# Nanobody variants against a bacterial RelE family toxin

The surface this nanobody covered lies on a RelE family toxin, part of a bacterial toxin-antitoxin system. It takes in a loop and helix near the N-terminus, along with neighbouring loops and strands, and mixes charged side chains with hydrophobic ones.

Target: MIQSFGDRETERLSAREPVPSLDPRIARVALRKLRQIDAACRLEDLRIPPGNRLELLRVDRAGQYSIRINDQWRICFKWGDAGPEGVEIVDYH

Starting nanobody: QLQLVESGGGLVQAGGSMRLSCAASRNIIRYKVGWHRQAPGKQRELVAKIYGTRTDYADSVKGRFTISRDNTKNTVYLQMNSLKVEDTAVYYCAADLGFGRDPYWGQGTQVTVSS

Co-folded model of the target and the binder:
Amino acid sequence: MIQSFGDRETERLSAREPVPSLDPRIARVALRKLRQIDAACRLEDLRIPPGNRLELLRVDRAGQYSIRINDQWRICFKWGDAGPEGVEIVDYH
Amino acid sequence: QLQLVESGGGLVQAGGSMRLSCAASRNIIRYKVGWHRQAPGKQRELVAKIYGTRTDYADSVKGRFTISRDNTKNTVYLQMNSLKVEDTAVYYCAADLGFGRDPYWGQGTQVTVSS
């Protein structure tokens, strides 16, 4: 279960509120992946489907993981003791 | 266009305190604002961010640093307590309207912690 969000826009989308700054096609995929993160009992659950490309991040986001929405967009988060924290949609380009 | 100017850096003894300021050229209430730092020869890292009423911190600074915002002054602060030598870096503020897109950056302020 998601414990916290890393920005207001990701939290709004997760609550099914309008996020006009985000392409509706990206928003639809992002919401599906947020539901997968919310339902995950273990970090390893997020390796499936393989298209998530679960990755441990380095440098500016060291200690965080990401799963892909597409080649440009990702969802980044920390895996805390109680579950996912700081969950944030990020434009990687 | 948003302009950001950092101030408050300098030399401080280990264990000491310092407050950084990030003054914005206009209202920043709708922005996510973060402090980043870069030590010599290292890559830049996020230290703290504030958005709405929420704050997040890097694990290395939790309990020692506090980010806050004064919207009437268009200023974001970073209160740094219990400073360590490894906190030595150039500190930058950055602001974006979400998803890390097209951030505005300040010029940076040097913080040096001596033992």

All structures and binding outcomes here were computed, not measured in a laboratory. Numbering is sequential along each chain rather than by an antibody scheme. Mutations were always in the nanobody, and each variant was built on and compared with the running best, initially the starting sequence.

1. K49L/Y51T/L97Y was predicted to bind far worse. In the starting design, CDR2 residue K49 formed a salt bridge with target E88, and both K49 and Y51 hydrogen-bonded to the target's backbone, at G6 and F5 respectively. L97 in CDR3 only grazed target E9. The variant could not be placed reliably, perhaps because it lost those CDR2 bonds, but no single mutation could be blamed.

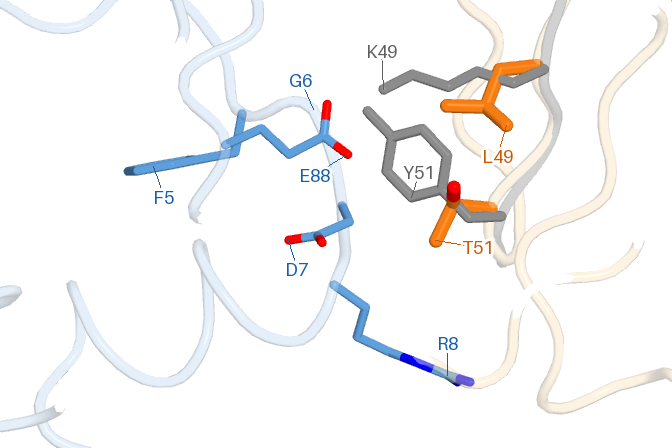
Y51T and K49L laid onto the earlier pose near target F5, G6 and E88, with old side chains gray, new ones orange and target residues blue. Throughout, dashed lines are the polar contacts of just the one model drawn; some don't hold up in repeat predictions, and the text doesn't count them.

2. With R30K/Y51R/R54K, predicted affinity decreased sharply. R30 in CDR1 had made a backbone hydrogen bond with target R8, and R54 in CDR2 a salt bridge with target E11. No dependable complex emerged. Both lysines preserved the charge, so suspicion fell on replacing Y51, which had rested against target G6 and D7.

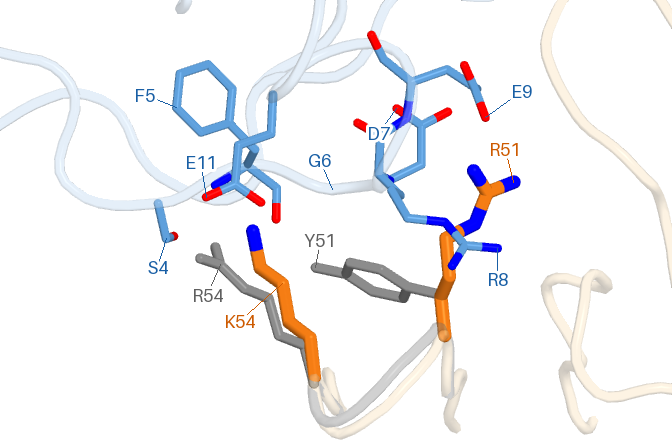
Y51R and R54K laid onto the earlier pose beside target G6, D7 and E11.

3. R30D/K32T/F99I was a better predicted binder and became the running best. D30 lay against target R8, replacing a like charge with an opposite one. T32 exchanged the lysine's salt bridges to target D7 and E88 for a hydrogen bond to the backbone of target G6. In CDR3, I99 kept the phenylalanine's hydrophobic contacts with target V19, L22, W73 and I89 and also reached T10. The whole pose shifted, letting Y51 hydrogen-bond to target E11, so the gain could not be assigned to one mutation.

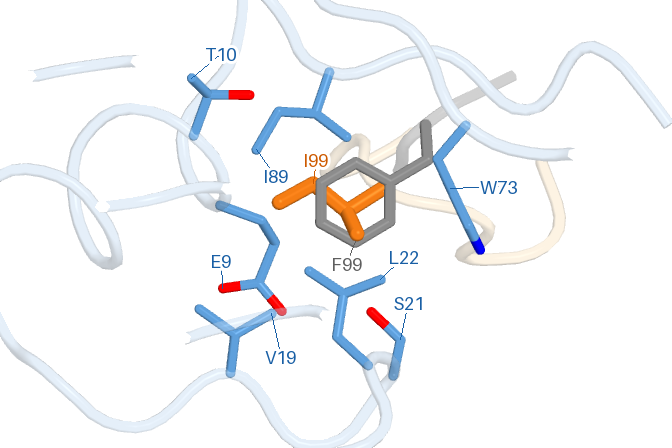
F99I among target T10, V19, L22, W73 and I89.

4. D30N/K49S/L97K caused a large decrease in predicted affinity, with no trustworthy pose. It removed the negative charge beside target R8 and the lysine paired with target E88. It also added a charge at position 97, whose backbone had hydrogen-bonded to that of target E9. Any of these could have contributed.

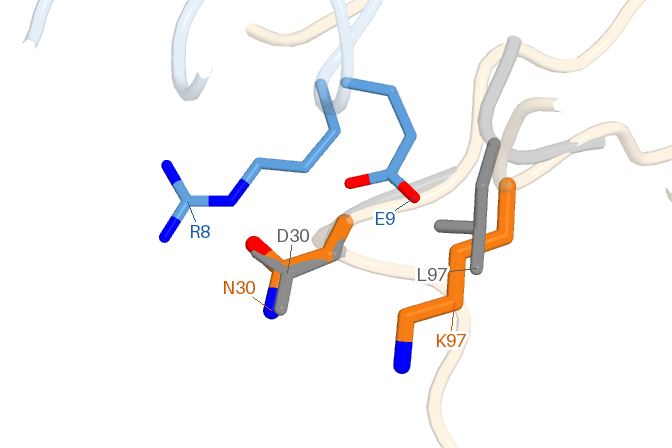
L97K and D30N laid onto the earlier pose by target R8 and E9.

5. L97D alone was predicted to bind far worse. Aspartate could in principle have kept the leucine's backbone bond to target E9, yet the binding mode became uncertain. Repulsion from that glutamate was possible, as was a change in the shape of CDR3.

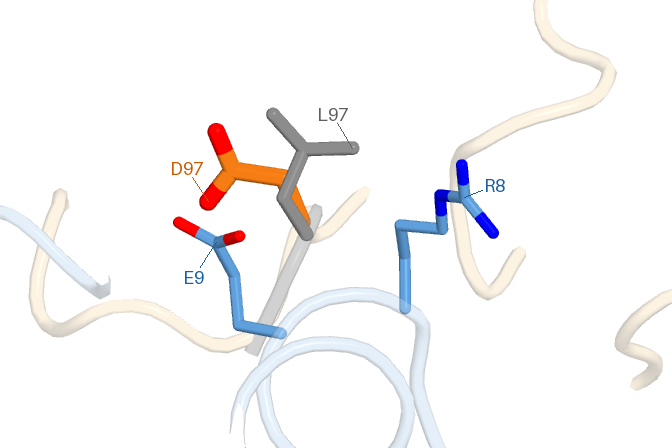
L97D laid onto the earlier pose near target R8 and E9.

6. D30Q/Y51H/I99L made a much poorer predicted binder. Glutamine removed the charge next to target R8, histidine offered a smaller, more polar ring to target F5 through R8, and leucine moved the branch point of the side chain facing the hydrophobic patch. Without a credible complex, these effects could not be separated.

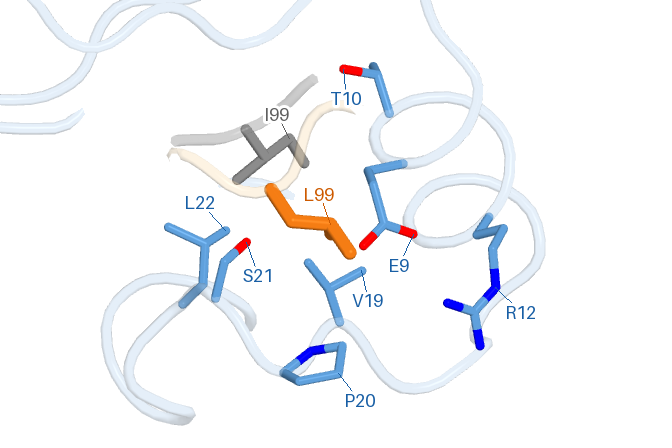
I99L laid onto the earlier pose near target T10, V19 and L22.

7. Predicted affinity decreased with T32L/Y51F/R54Y. L32 lost the threonine's hydrogen bond to target G6 and only brushed the surface. F51 still lay along target F5 through R8 but had no hydroxyl for target E11, while Y54 touched target G6 and G86 and gave up the arginine's salt bridge to target E85. Each mutation thus removed a polar interaction, leaving open which mattered.

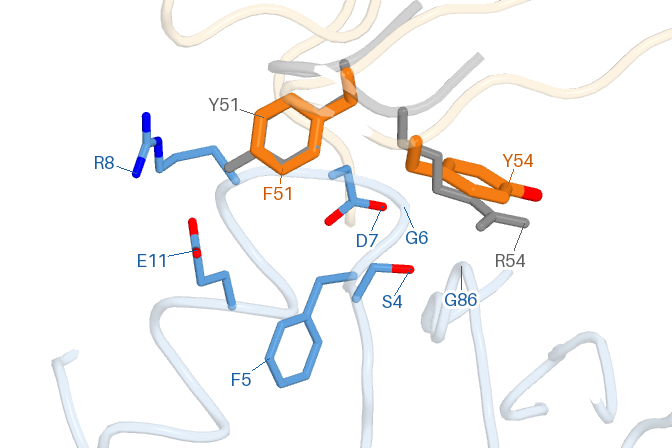
Y51F and R54Y against target F5 through R8, E11 and G86.

8. T32K/L97M/I99F left predicted affinity about the same and was not carried forward. K32 regained salt bridges to target D7 and E88 in place of the bond to G6. M97 kept the backbone bond to target E9 and added one to R8, and F99 occupied the hydrophobic patch. Gains and losses may have cancelled, or each may have been small.

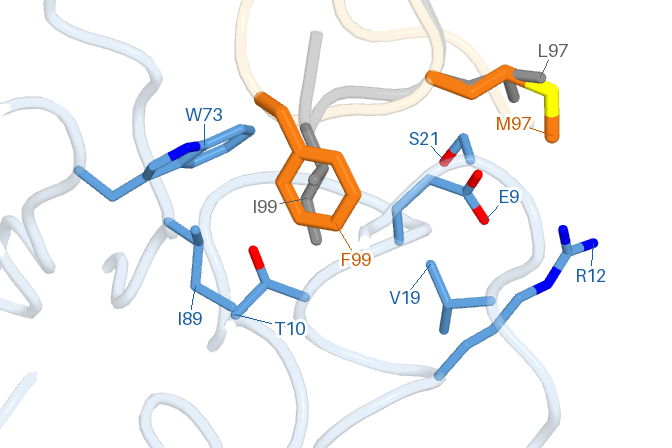
I99F and L97M with target E9, V19, W73 and I89.

9. I99H was predicted to bind much worse, and its placement was unreliable. Isoleucine had nestled against target V19, L22, W73 and I89. Burying a polar imidazole among those side chains would probably cost hydrogen bonds to water with little in return.

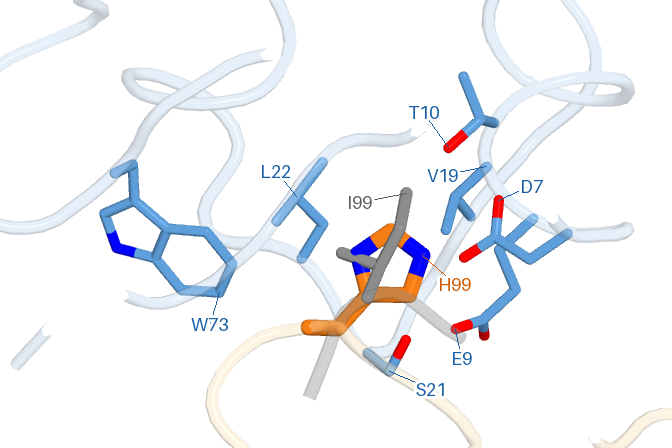
I99H beside target V19, L22 and W73.

10. Y51K brought a steep decrease in predicted affinity and left no convincing pose. Tyrosine had covered target F5 through R8 and hydrogen-bonded to E11. Lysine might have paired with that glutamate, but a flexible, charged chain was presumably a poor substitute for a flat ring lying over the target's backbone.

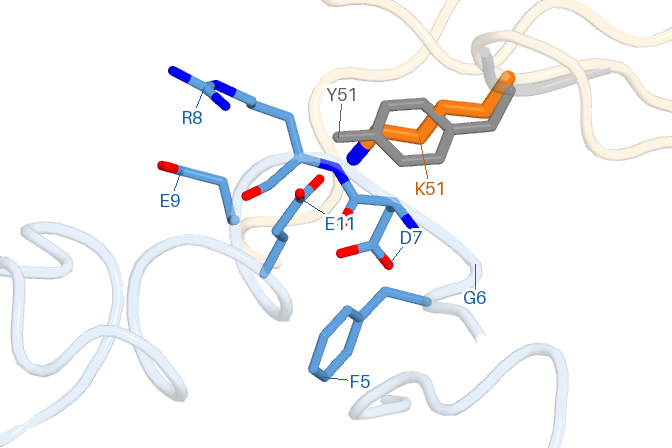
Y51K laid onto the earlier pose along target F5 through R8 and E11.

11. L97I gave a far poorer predicted binder, with no well-defined complex. The contacts did not explain this, since leucine's bond to target E9 used only backbone atoms. Isoleucine branches closer to the backbone and may have distorted CDR3, which suggested that hydrophobicity alone was not enough here.

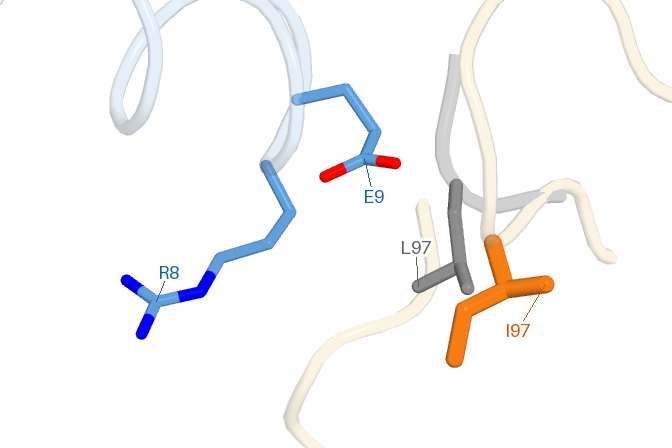
L97I laid onto the earlier pose next to target R8 and E9.

12. With Y51F/R54Y/I99F, predicted affinity increased, making this the running best. F51 lay against target F5 through R8 and E11 without the tyrosine's hydrogen bond. Y54 lost the salt bridge to target E85 but rested against S4, K78, E85 and G86, and no longer held a positive charge near target K78. Nanobody D56 also gained contact with that lysine. F99 filled the hydrophobic patch, making backbone bonds to target D7 and D91 instead of S21. Relief of charge repulsion was one plausible contributor.

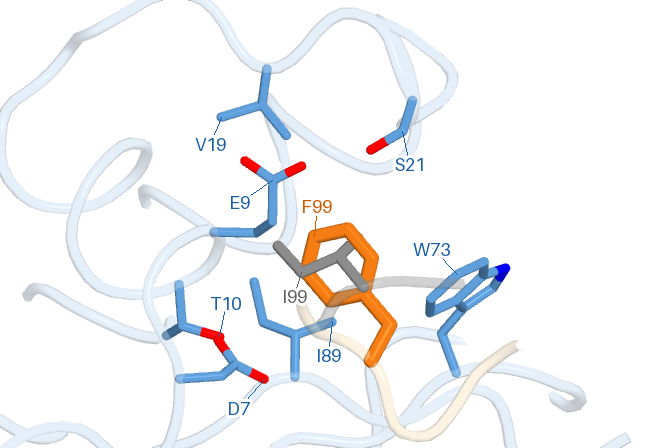
I99F among target D7, V19, W73 and I89.

13. K49N was predicted to bind worse. Lysine had paired with target E88 despite sitting near the like-charged target R61, whereas asparagine made no consistent contact. Some CDR3 contacts changed too, including loss of the backbone bond from F99 to target D7. The salt bridge apparently outweighed the nearby repulsion.

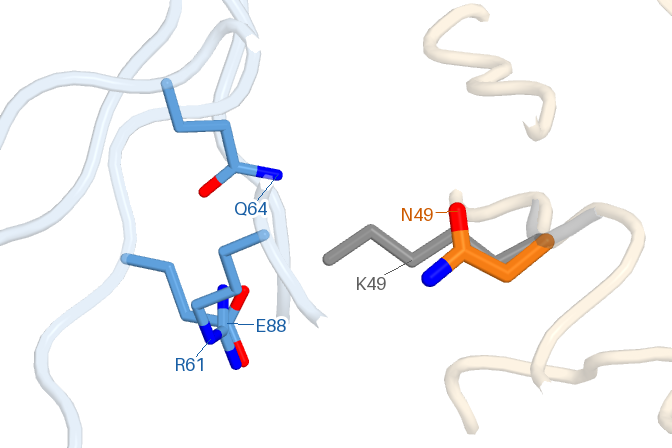
K49N near target R61, Q64 and E88.

14. Y54V/G98L/F99T was a much poorer predicted binder that could not be positioned with any certainty. It removed the rings lying against target K78 and the hydrophobic patch. It also added bulk at G98, which had only skimmed target D7 and E9 but may have given CDR3 the freedom to turn.

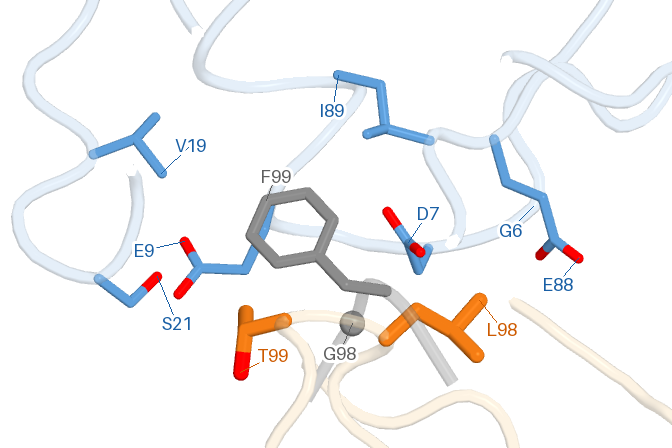
F99T and G98L laid onto the earlier pose near target D7, E9, V19 and I89.

15. For Y54S/F99M/R101Y, predicted affinity decreased greatly, and no reliable pose remained. Serine offered little of the tyrosine's surface to target K78 and E85, and methionine put a flexible chain in place of the ring at the hydrophobic patch. Y101 could not reproduce the arginine's salt bridge to target D91. Their individual costs were unresolved.

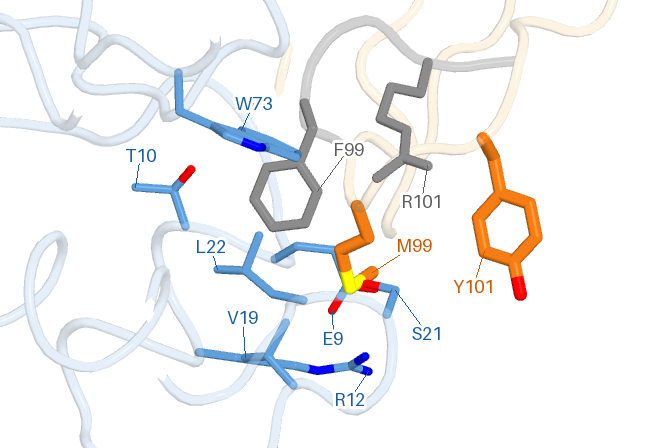
F99M and R101Y laid onto the earlier pose by target E9, L22 and W73.

16. F99I was predicted to bind better and became the running best. Isoleucine kept contact with target E9, L22, W73 and I89, gained T10 and lost V19. Its backbone bond went to target S21 rather than D7 and D91, and nanobody R101 regained a salt bridge to target E9. The smaller side chain probably let CDR3 settle more favorably. This design differed from variant 3 only by Y51F/R54Y, which credited that pair jointly. It differed from variant 7 only at position 32, which implicated T32L in that loss.

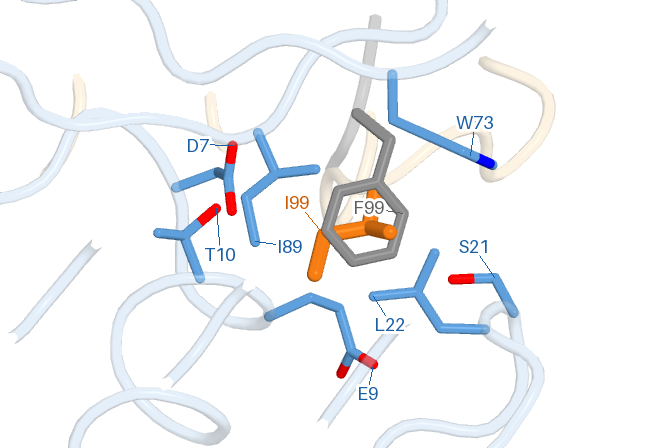
F99I with target E9, T10, S21, L22, W73 and I89.

17. K49H/L97D/G98I was predicted to bind far worse, without a credible binding mode. Histidine was unlikely to preserve the salt bridge to target E88, and isoleucine may have crowded the glycine's spot near target D7 and E9. L97D had already been very damaging alone and might have been sufficient here.

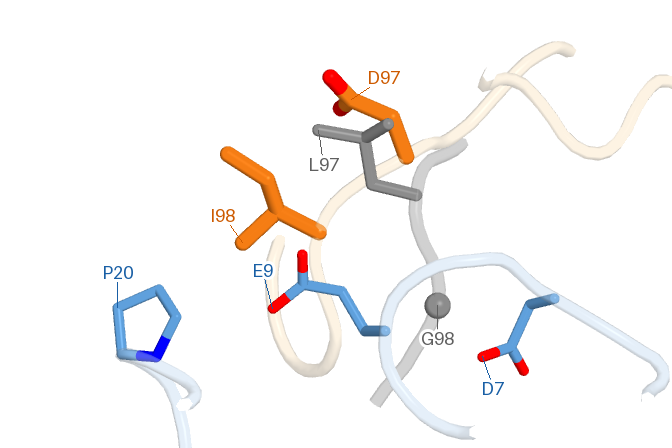
G98I and L97D laid onto the earlier pose near target D7, E9 and P20.

The best design overall was variant 16, carrying R30D/K32T/Y51F/R54Y/F99I. It was predicted to bind far better than the start, with a confidently modelled interface.

Final nanobody: QLQLVESGGGLVQAGGSMRLSCAASRNIIDYTVGWHRQAPGKQRELVAKIFGTYTDYADSVKGRFTISRDNTKNTVYLQMNSLKVEDTAVYYCAADLGIGRDPYWGQGTQVTVSS

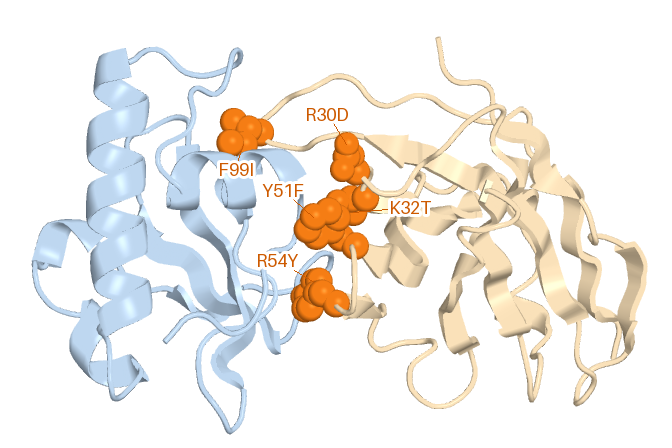
The whole final complex, with the target pale blue, the nanobody pale orange and side chains that differ from the start as orange spheres.

The predictions favored an interface carried by CDR2 and CDR3. Nanobody position 99 needed a well-fitting hydrophobic side chain against target L22, W73 and I89, with isoleucine ahead of phenylalanine. Position 51 suited phenylalanine or tyrosine over target F5 through R8, the best combination being F51 with Y54 beside target K78 and E85. Around this core, the predictions favored K49 for target E88 and a small hydrogen-bonding threonine at 32 for target G6. Nanobody D30, D56 and R101 formed salt bridges with target R8, K78 and E9, though none was tested alone.

The changes to avoid were histidine at 99, lysine at 51, leucine at 32 and loss of the charge at 49. L97 was best kept despite its modest contacts: aspartate and isoleucine were both heavily penalized, and methionine was tolerated in the one combination tried. Keeping G98 also looked prudent, although its bulky replacements always came with other mutations.